# Substitutions in a minibinder against MobC

Target, the plasmid mobilization relaxosome protein MobC from Lacticaseibacillus paracasei: MIDDNAIIPRIRRVGNLLNQITHTVNLTGTVSRKQVGAVKELVGELSKVLKKHFLERVLALCKTNKSDE

Starting minibinder, 83 residues: MSKKERKEKLEELLEELEEVVEKIIKAKKEGKGGSKEGLELRGKAFKVMEEIHELSKKIELDPDIFIRLIRILQSIVYDFSNQ

Here is the predicted structure of the unmutated complex.
Amino acid sequence: MIDDNAIIPRIRRVGNLLNQITHTVNLTGTVSRKQVGAVKELVGELSKVLKKHFLERVLALCKTNKSDE
Amino acid sequence: MSKKERKEKLEELLEELEEVVEKIIKAKKEGKGGSKEGLELRGKAFKVMEEIHELSKKIELDPDIFIRLIRILQSIVYDFSNQ
């Protein structure tokens, strides 16, 4: 897996899993404990990816500003 | 914290996240998605998500909260995937 630490592929993977869970819930009309657990894990994964994205953007802005000043 | 209090707190966090995501979407429509304001809104979004994650470890999600959570997560994924 070449891009496991890349931000965009990780976000898209979370989205794909969310879509699969939503589709299954819509077809069955039920929510299982495994699906609830999976969504809780995806909240954590998405939060970590978004934190990394935010910090990388802040650092990029600091480098640009530091260069000019 | 009781089950009712945990559910009410989670609903408050979900409302907060929904409001932040709406502001992010609006900023992108106005061409300000890459601005300092847009970045600060995304920072708030991940902080609220951290609170939701921690609280979710302590409660069982009702089906209605579960669906609401999925929908907001999908909106966030769409927004950050299409930067």
């Amino acid at each position: 897996m070449i891009d496991d630490n890349a931000i965009i592929p990780r976000i898209r993977r979370v989205g794909n899993l969310l879509n699969q869970i939503t589709h299954t819930v819509n077809l069955t009309g039920t929510v299982s404990r495994k699906q609830v657990g999976a969504v809780k894990e995806l909240v954590g994964e998405l939060s970590k990816v978004l934190k990394k994205h935010f910090l990388e953007r802040v650092l990029a802005l600091c480098k640009t500003n530091k260069s000019d000043e | 914290m009781s089950k009712k209090e945990r559910k009410e707190k989670l609903e408050e966090l979900l409302e907060e996240l929904e409001e932040v995501v709406e502001k992010i979407i609006k900023a992108k429509k106005e061409g300000k998605g890459g601005s300092k304001e847009g970045l600060e809104l995304r920072g708030k979004a991940f902080k609220v998500m951290e609170e939701i994650h921690e609280l979710s470890k302590k409660i069982e999600l009702d089906p209605d909260i579960f669906i609401r959570l999925i929908r907001i997560l999908q909106s966030i994924v769409y927004d950050f995937s299409n930067q």

The site was a largely hydrophobic helical surface, including target I11, L18, V39, V43, L46, L50 and F54. Binder helices 2 and 3 lay against it, making polar contacts with target N19, T22, K40 and K51. All structures and changes in binding were computed rather than measured. Each mutant was made from, and compared with, the current lead, initially the starting design.

## R42Q

Binder R42, in helix 2, had no stable target contact. The prediction flagged R42Q as a possible affinity gain, and it became the current lead. Q42 only grazed target H53, F54 and R57, so the benefit may have come from removing a positive charge near target R57.

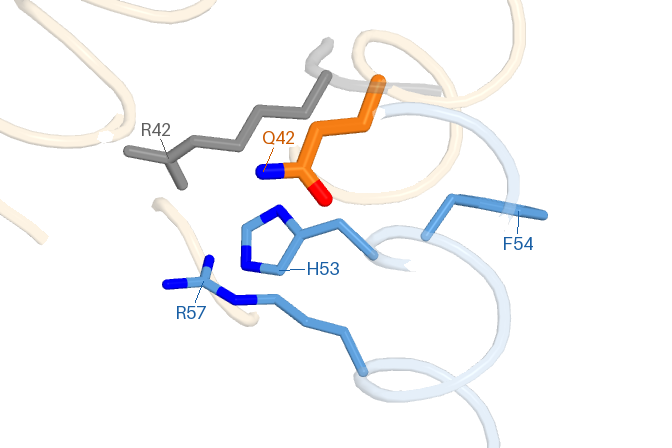
R42Q beside target H53, F54 and R57, with the old side chain gray, the new one orange and target residues blue. Dashes in these pictures mark polar contacts in a single prediction; only those that persist from model to model count as bonds in the text.

## L69F

Binder L69, in helix 3, rested against target V39 and V43. Once L69F was made, the predicted interaction was severely undermined. The mutant could not be placed reliably, suggesting that the space filled by leucine could not take a rigid aromatic ring.

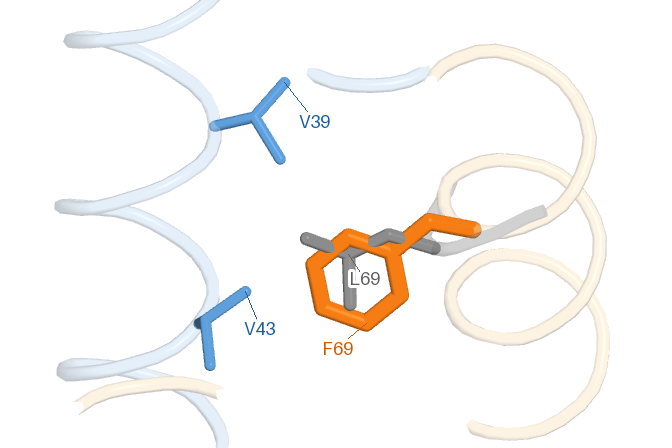
L69F beside target V39 and V43.

## L69F+I70V

This mutant enlarged binder L69 and shortened neighboring I70, both of which touched target V39. Relative to the current lead, the predicted interaction was much weaker. No dependable binding mode emerged, so trimming the neighbor apparently did not make room for phenylalanine.

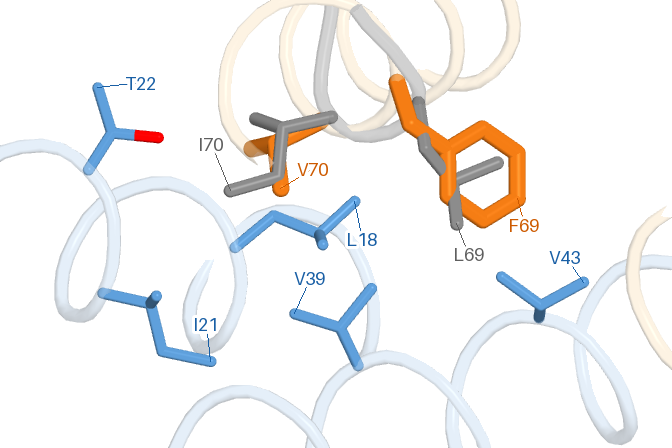
L69F+I70V with target L18, I21, T22, V39 and V43.

## K28L+F80M

Binder K28, in helix 1, made no lasting contact, while F80, in helix 3, met target I11, L50 and H53. Introducing K28L+F80M gave far looser predicted binding, with no reliable placement. Losing the ring at the interface was the likelier cause, although neither substitution was tested alone.

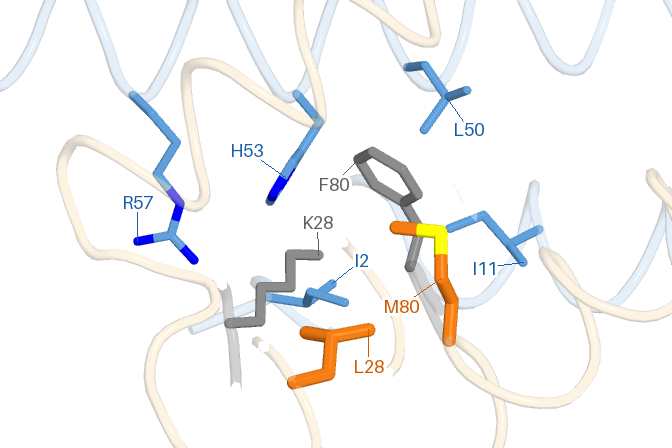
K28L+F80M with target I2, I11, L50, H53 and R57.

## S56Y+F66Y

Binder S56, in helix 2, hydrogen bonded through its backbone to target K40; F66, in helix 3, contacted target V31, Q35, V36 and V39. The computed verdict was strongly destabilizing for binding. The complex had no convincing arrangement, perhaps because of crowding at position 56 or a new hydroxyl among the target's valines.

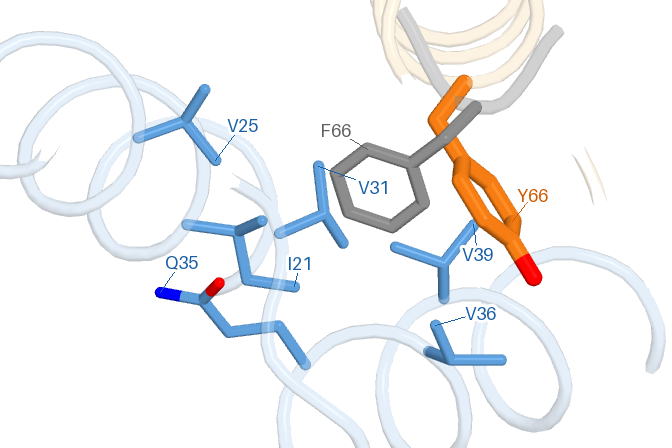
F66Y with target V31, Q35, V36 and V39.

## I70V+I76R

In helix 3, binder I70 touched target V39, and I76 touched target L46 and L50. The mutant was predicted to bind far less tightly than the current lead. V70 kept its contact, but R76 scarcely engaged the leucines. A charge on this hydrophobic patch probably outweighed gains elsewhere, including a salt bridge from binder E50 to target K51.

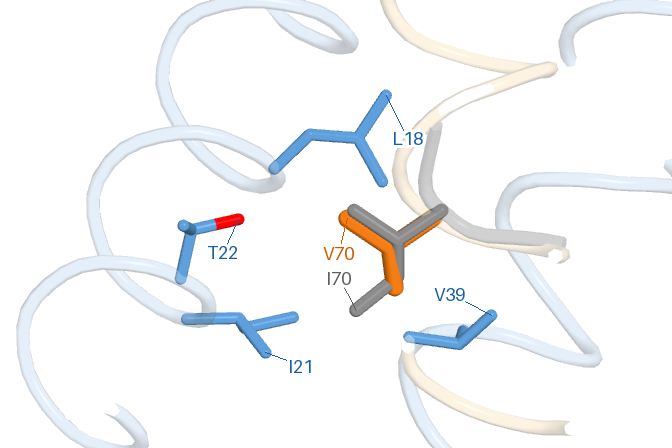
I70V with target L18, I21, T22 and V39.

## E50S+Q74M

Binder E50, in helix 2, brushed target S47 and K51; Q74, in helix 3, touched target L18 and hydrogen bonded to N19. The prediction flagged a possible affinity loss. M74 retained target L18 but lost the hydrogen bond, S50 no longer reached target K51, and binder F46 and H53 also lost hydrogen bonds. Either substitution could have contributed by removing polar contacts.

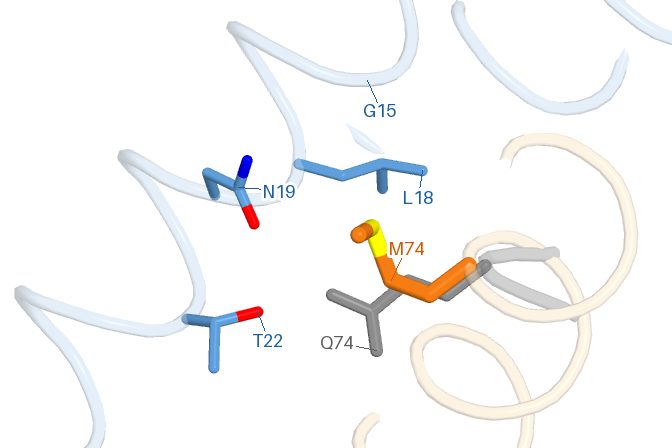
Q74M with target G15, L18, N19 and T22.

## E50V+S56Q+F80K

Binder E50 lay near target K51, S56 against target K40, and F80 against target I11, L50 and H53. Once these substitutions were made, the modelled interaction was badly undermined. No trustworthy placement remained to show why, though lysine was a plausible mismatch for the ring's hydrophobic partners.

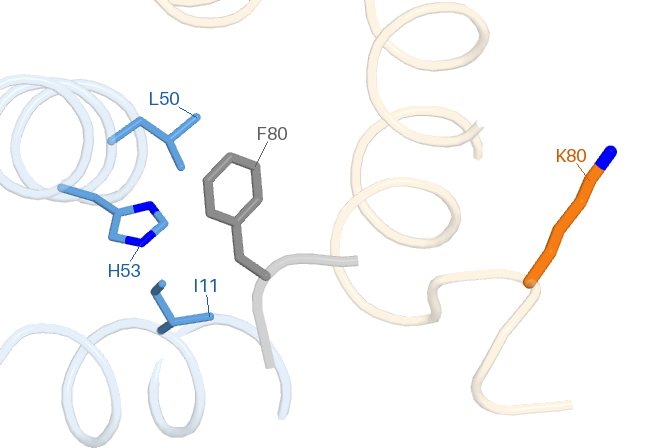
F80K, overlaid on the earlier design's pose, with target I11, L50 and H53.

## F66M

The ring of binder F66 lay against target V31, Q35, V36 and V39. Relative to the current lead, F66M made the predicted interaction neither stronger nor weaker, and it was not retained. M66 lost target Q35 but kept the valines, suggesting that hydrophobic character mattered more here than aromaticity.

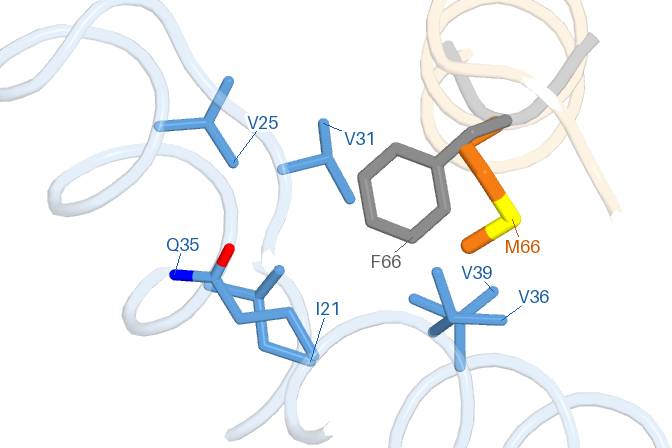
F66M with target V31, Q35, V36 and V39.

## G43K+M49L

In helix 2, binder G43 skimmed target F54, and M49 contacted target V43, L46 and S47. Introducing G43K+M49L gave tighter predicted binding, and both entered the current lead. K43 leaned on target F54, L49 kept methionine's partners, and binder Q42 gained a hydrogen bond to target H53, although some other contacts lapsed. Lysine's aliphatic stem, replacement of a helical glycine or leucine's lower flexibility could each have helped.

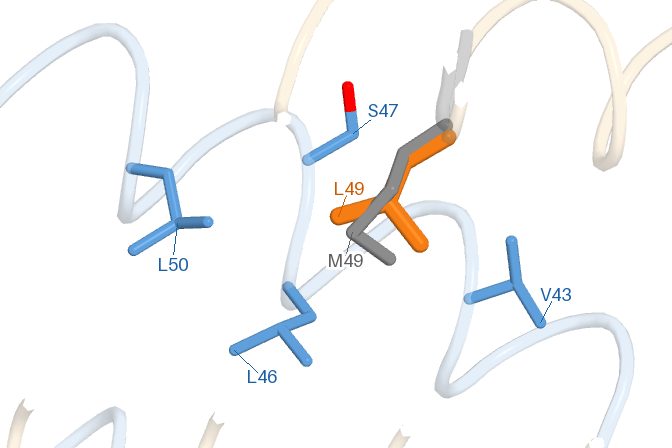
M49L with target V43, L46, S47 and L50.

## I70L

Binder I70 sat against target V39. The computed verdict on I70L was neutral for binding, and the current lead stood. L70 contacted target L18, I21 and T22 instead, apparently trading one patch for another of similar value.

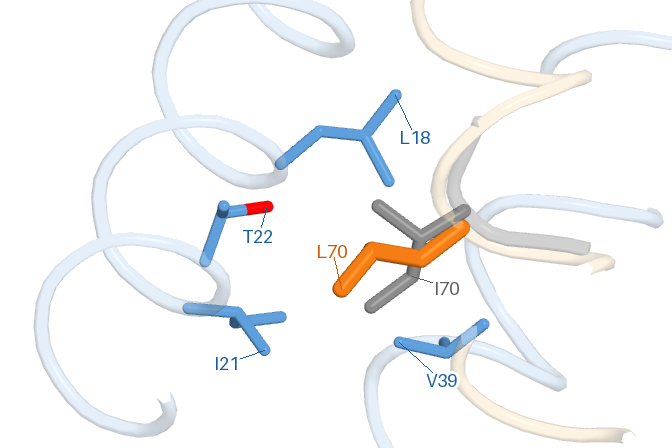
I70L with target L18, I21, T22 and V39.

## F66L+L73F

Binder F66 covered the patch around target V36, while L73, midway along helix 3, met target L18, V43 and L46. The mutant was expected to bind much less tightly than the current lead and could not be positioned with confidence. Since position 66 had tolerated methionine, crowding by F73 at the center of the interface seemed the likelier cause.

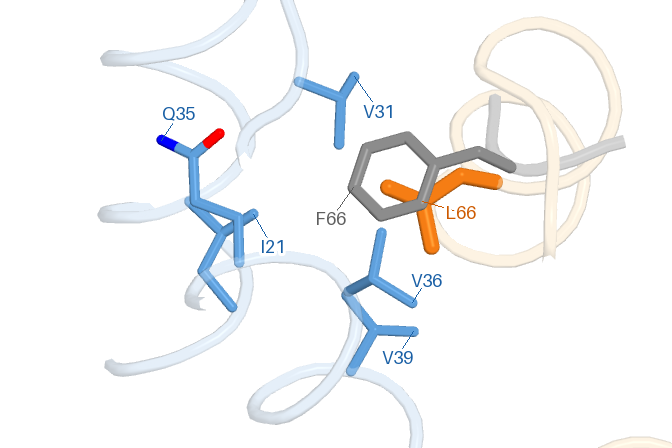
F66L with target I21, V31, Q35, V36 and V39.

## F46L+H53Y

In helix 2, binder F46 contacted target S47, L50, K51 and F54, and binder H53 touched target G44. The prediction flagged a possible large affinity loss. Binder L46 kept only target L50 and K51, Y53 added target V43, and binder Q42 lost hydrogen bonds. Leucine may have been too small to span the ring's surface, though tyrosine could also have contributed.

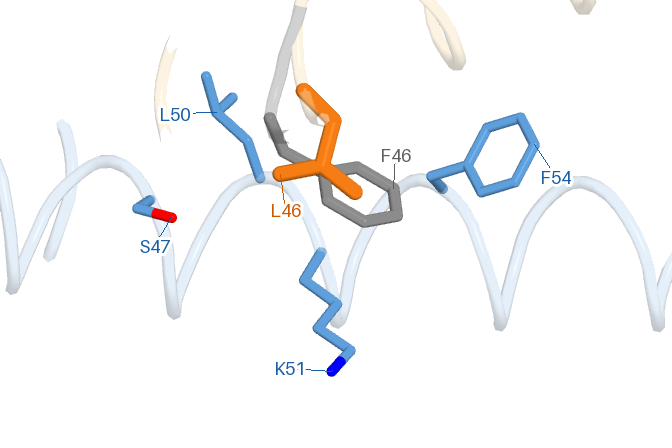
F46L with target S47, L50, K51 and F54.

## F46L+L49V+F80L

Binder F46 reached from target S47 to F54, L49 touched target V43, L46 and S47, and F80 touched target L50 and H53. Once all were made smaller, the predicted interaction was greatly undermined. Binder L46 again lost target S47 and F54, and V49 exchanged target V43 and L46 for L50, while L80 added target I11. Thinner packing along helix 2 was a likely reason.

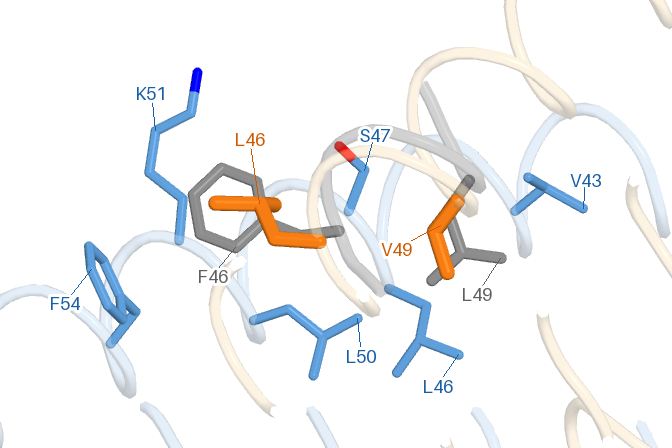
F46L+L49V with target V43, L46, S47, L50, K51 and F54.

## P63K+F66L+S81L

In helix 3, binder P63 had no persistent contact, F66 met target V31, Q35, V36 and V39, and the S81 backbone hydrogen bonded to target R12. Relative to the current lead, the predicted interaction was stronger, and all three substitutions were kept.

K63 hydrogen bonded to the backbone of target G29 and touched target V31, while L66 retained the valines. L81 contacted target I8 and I11, and binder F80 gained target I7, I8 and I11. Extending the interface at both ends of the helix probably outweighed hydrogen bonds lost elsewhere, though no substitution could be credited alone.

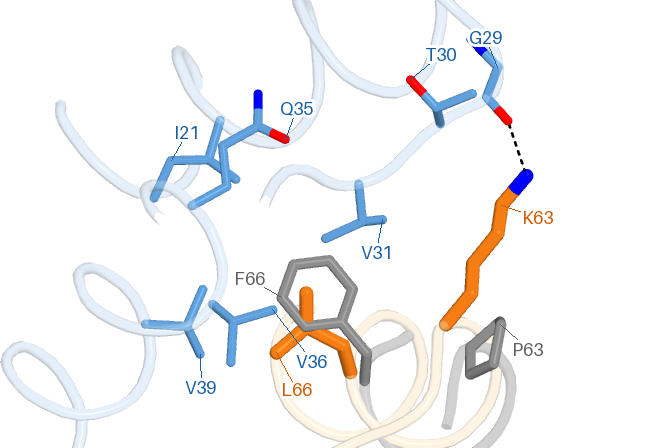
P63K+F66L with target G29, V31, V36 and V39.

## I70L revisited

Binder I70 now touched target L18 as well as V39. The I70L mutant was predicted to bind about as tightly as the current lead and was not adopted. L70 kept target V39 and swapped L18 for I21, again suggesting that either isomer fitted.

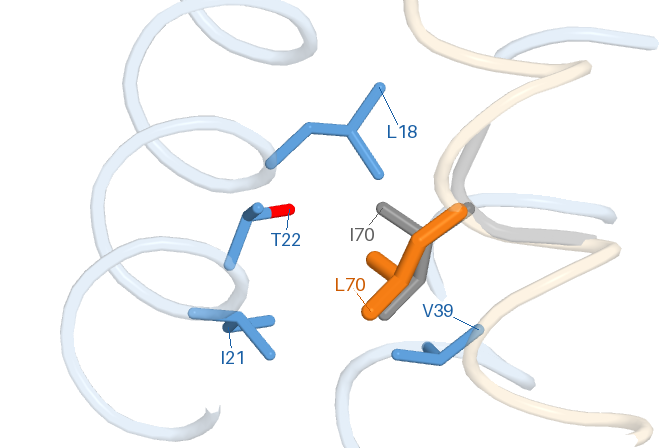
I70L beside target L18, I21, T22 and V39.

## Final design and target preferences

The best design carried R42Q+G43K+M49L+P63K+F66L+S81L. Its interface was modelled with confidence, and its predicted binding was far better than that of the start.

Final sequence: MSKKERKEKLEELLEELEEVVEKIIKAKKEGKGGSKEGLELQKKAFKVLEEIHELSKKIELDKDILIRLIRILQSIVYDFLNQ

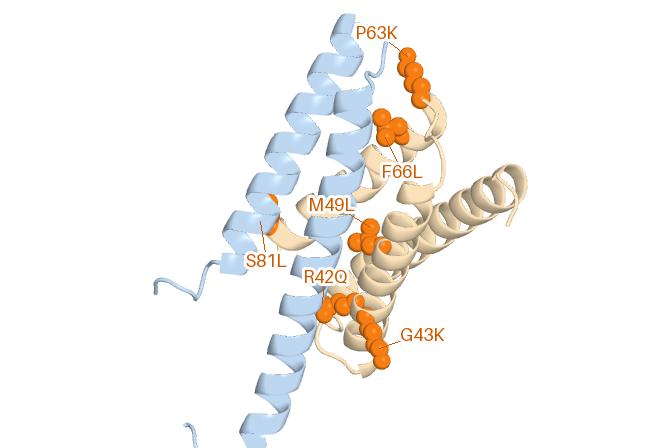
The final complex, with the target pale blue, the binder pale orange and side chains that differ from the start as orange spheres.

The predictions favored a closely fitted hydrophobic core: aromatic rings at binder positions 46 and 80, leucines at 49, 69 and 73, and aliphatic residues at 70, 76 and 77. Position 66 accommodated phenylalanine, methionine or leucine, and position 70 isoleucine or leucine.

Around this core, they favored neutral glutamine over arginine at binder position 42, and retention of E50, S56 and Q74 for polar contacts with target K51, K40 and N19, respectively. Within combined substitutions, they also favored lysines at 43 and 63 and leucine at 81, which extended contact at the edges.

They disfavored phenylalanine at binder position 69 most clearly. Evidence from combinations only also argued against aromatic bulk at 73, positive charge at 76 or 80, smaller side chains at 46, 49 or 80, tyrosine at 53 or 66, larger residues at 56, and loss of the polar contacts at 50 and 74.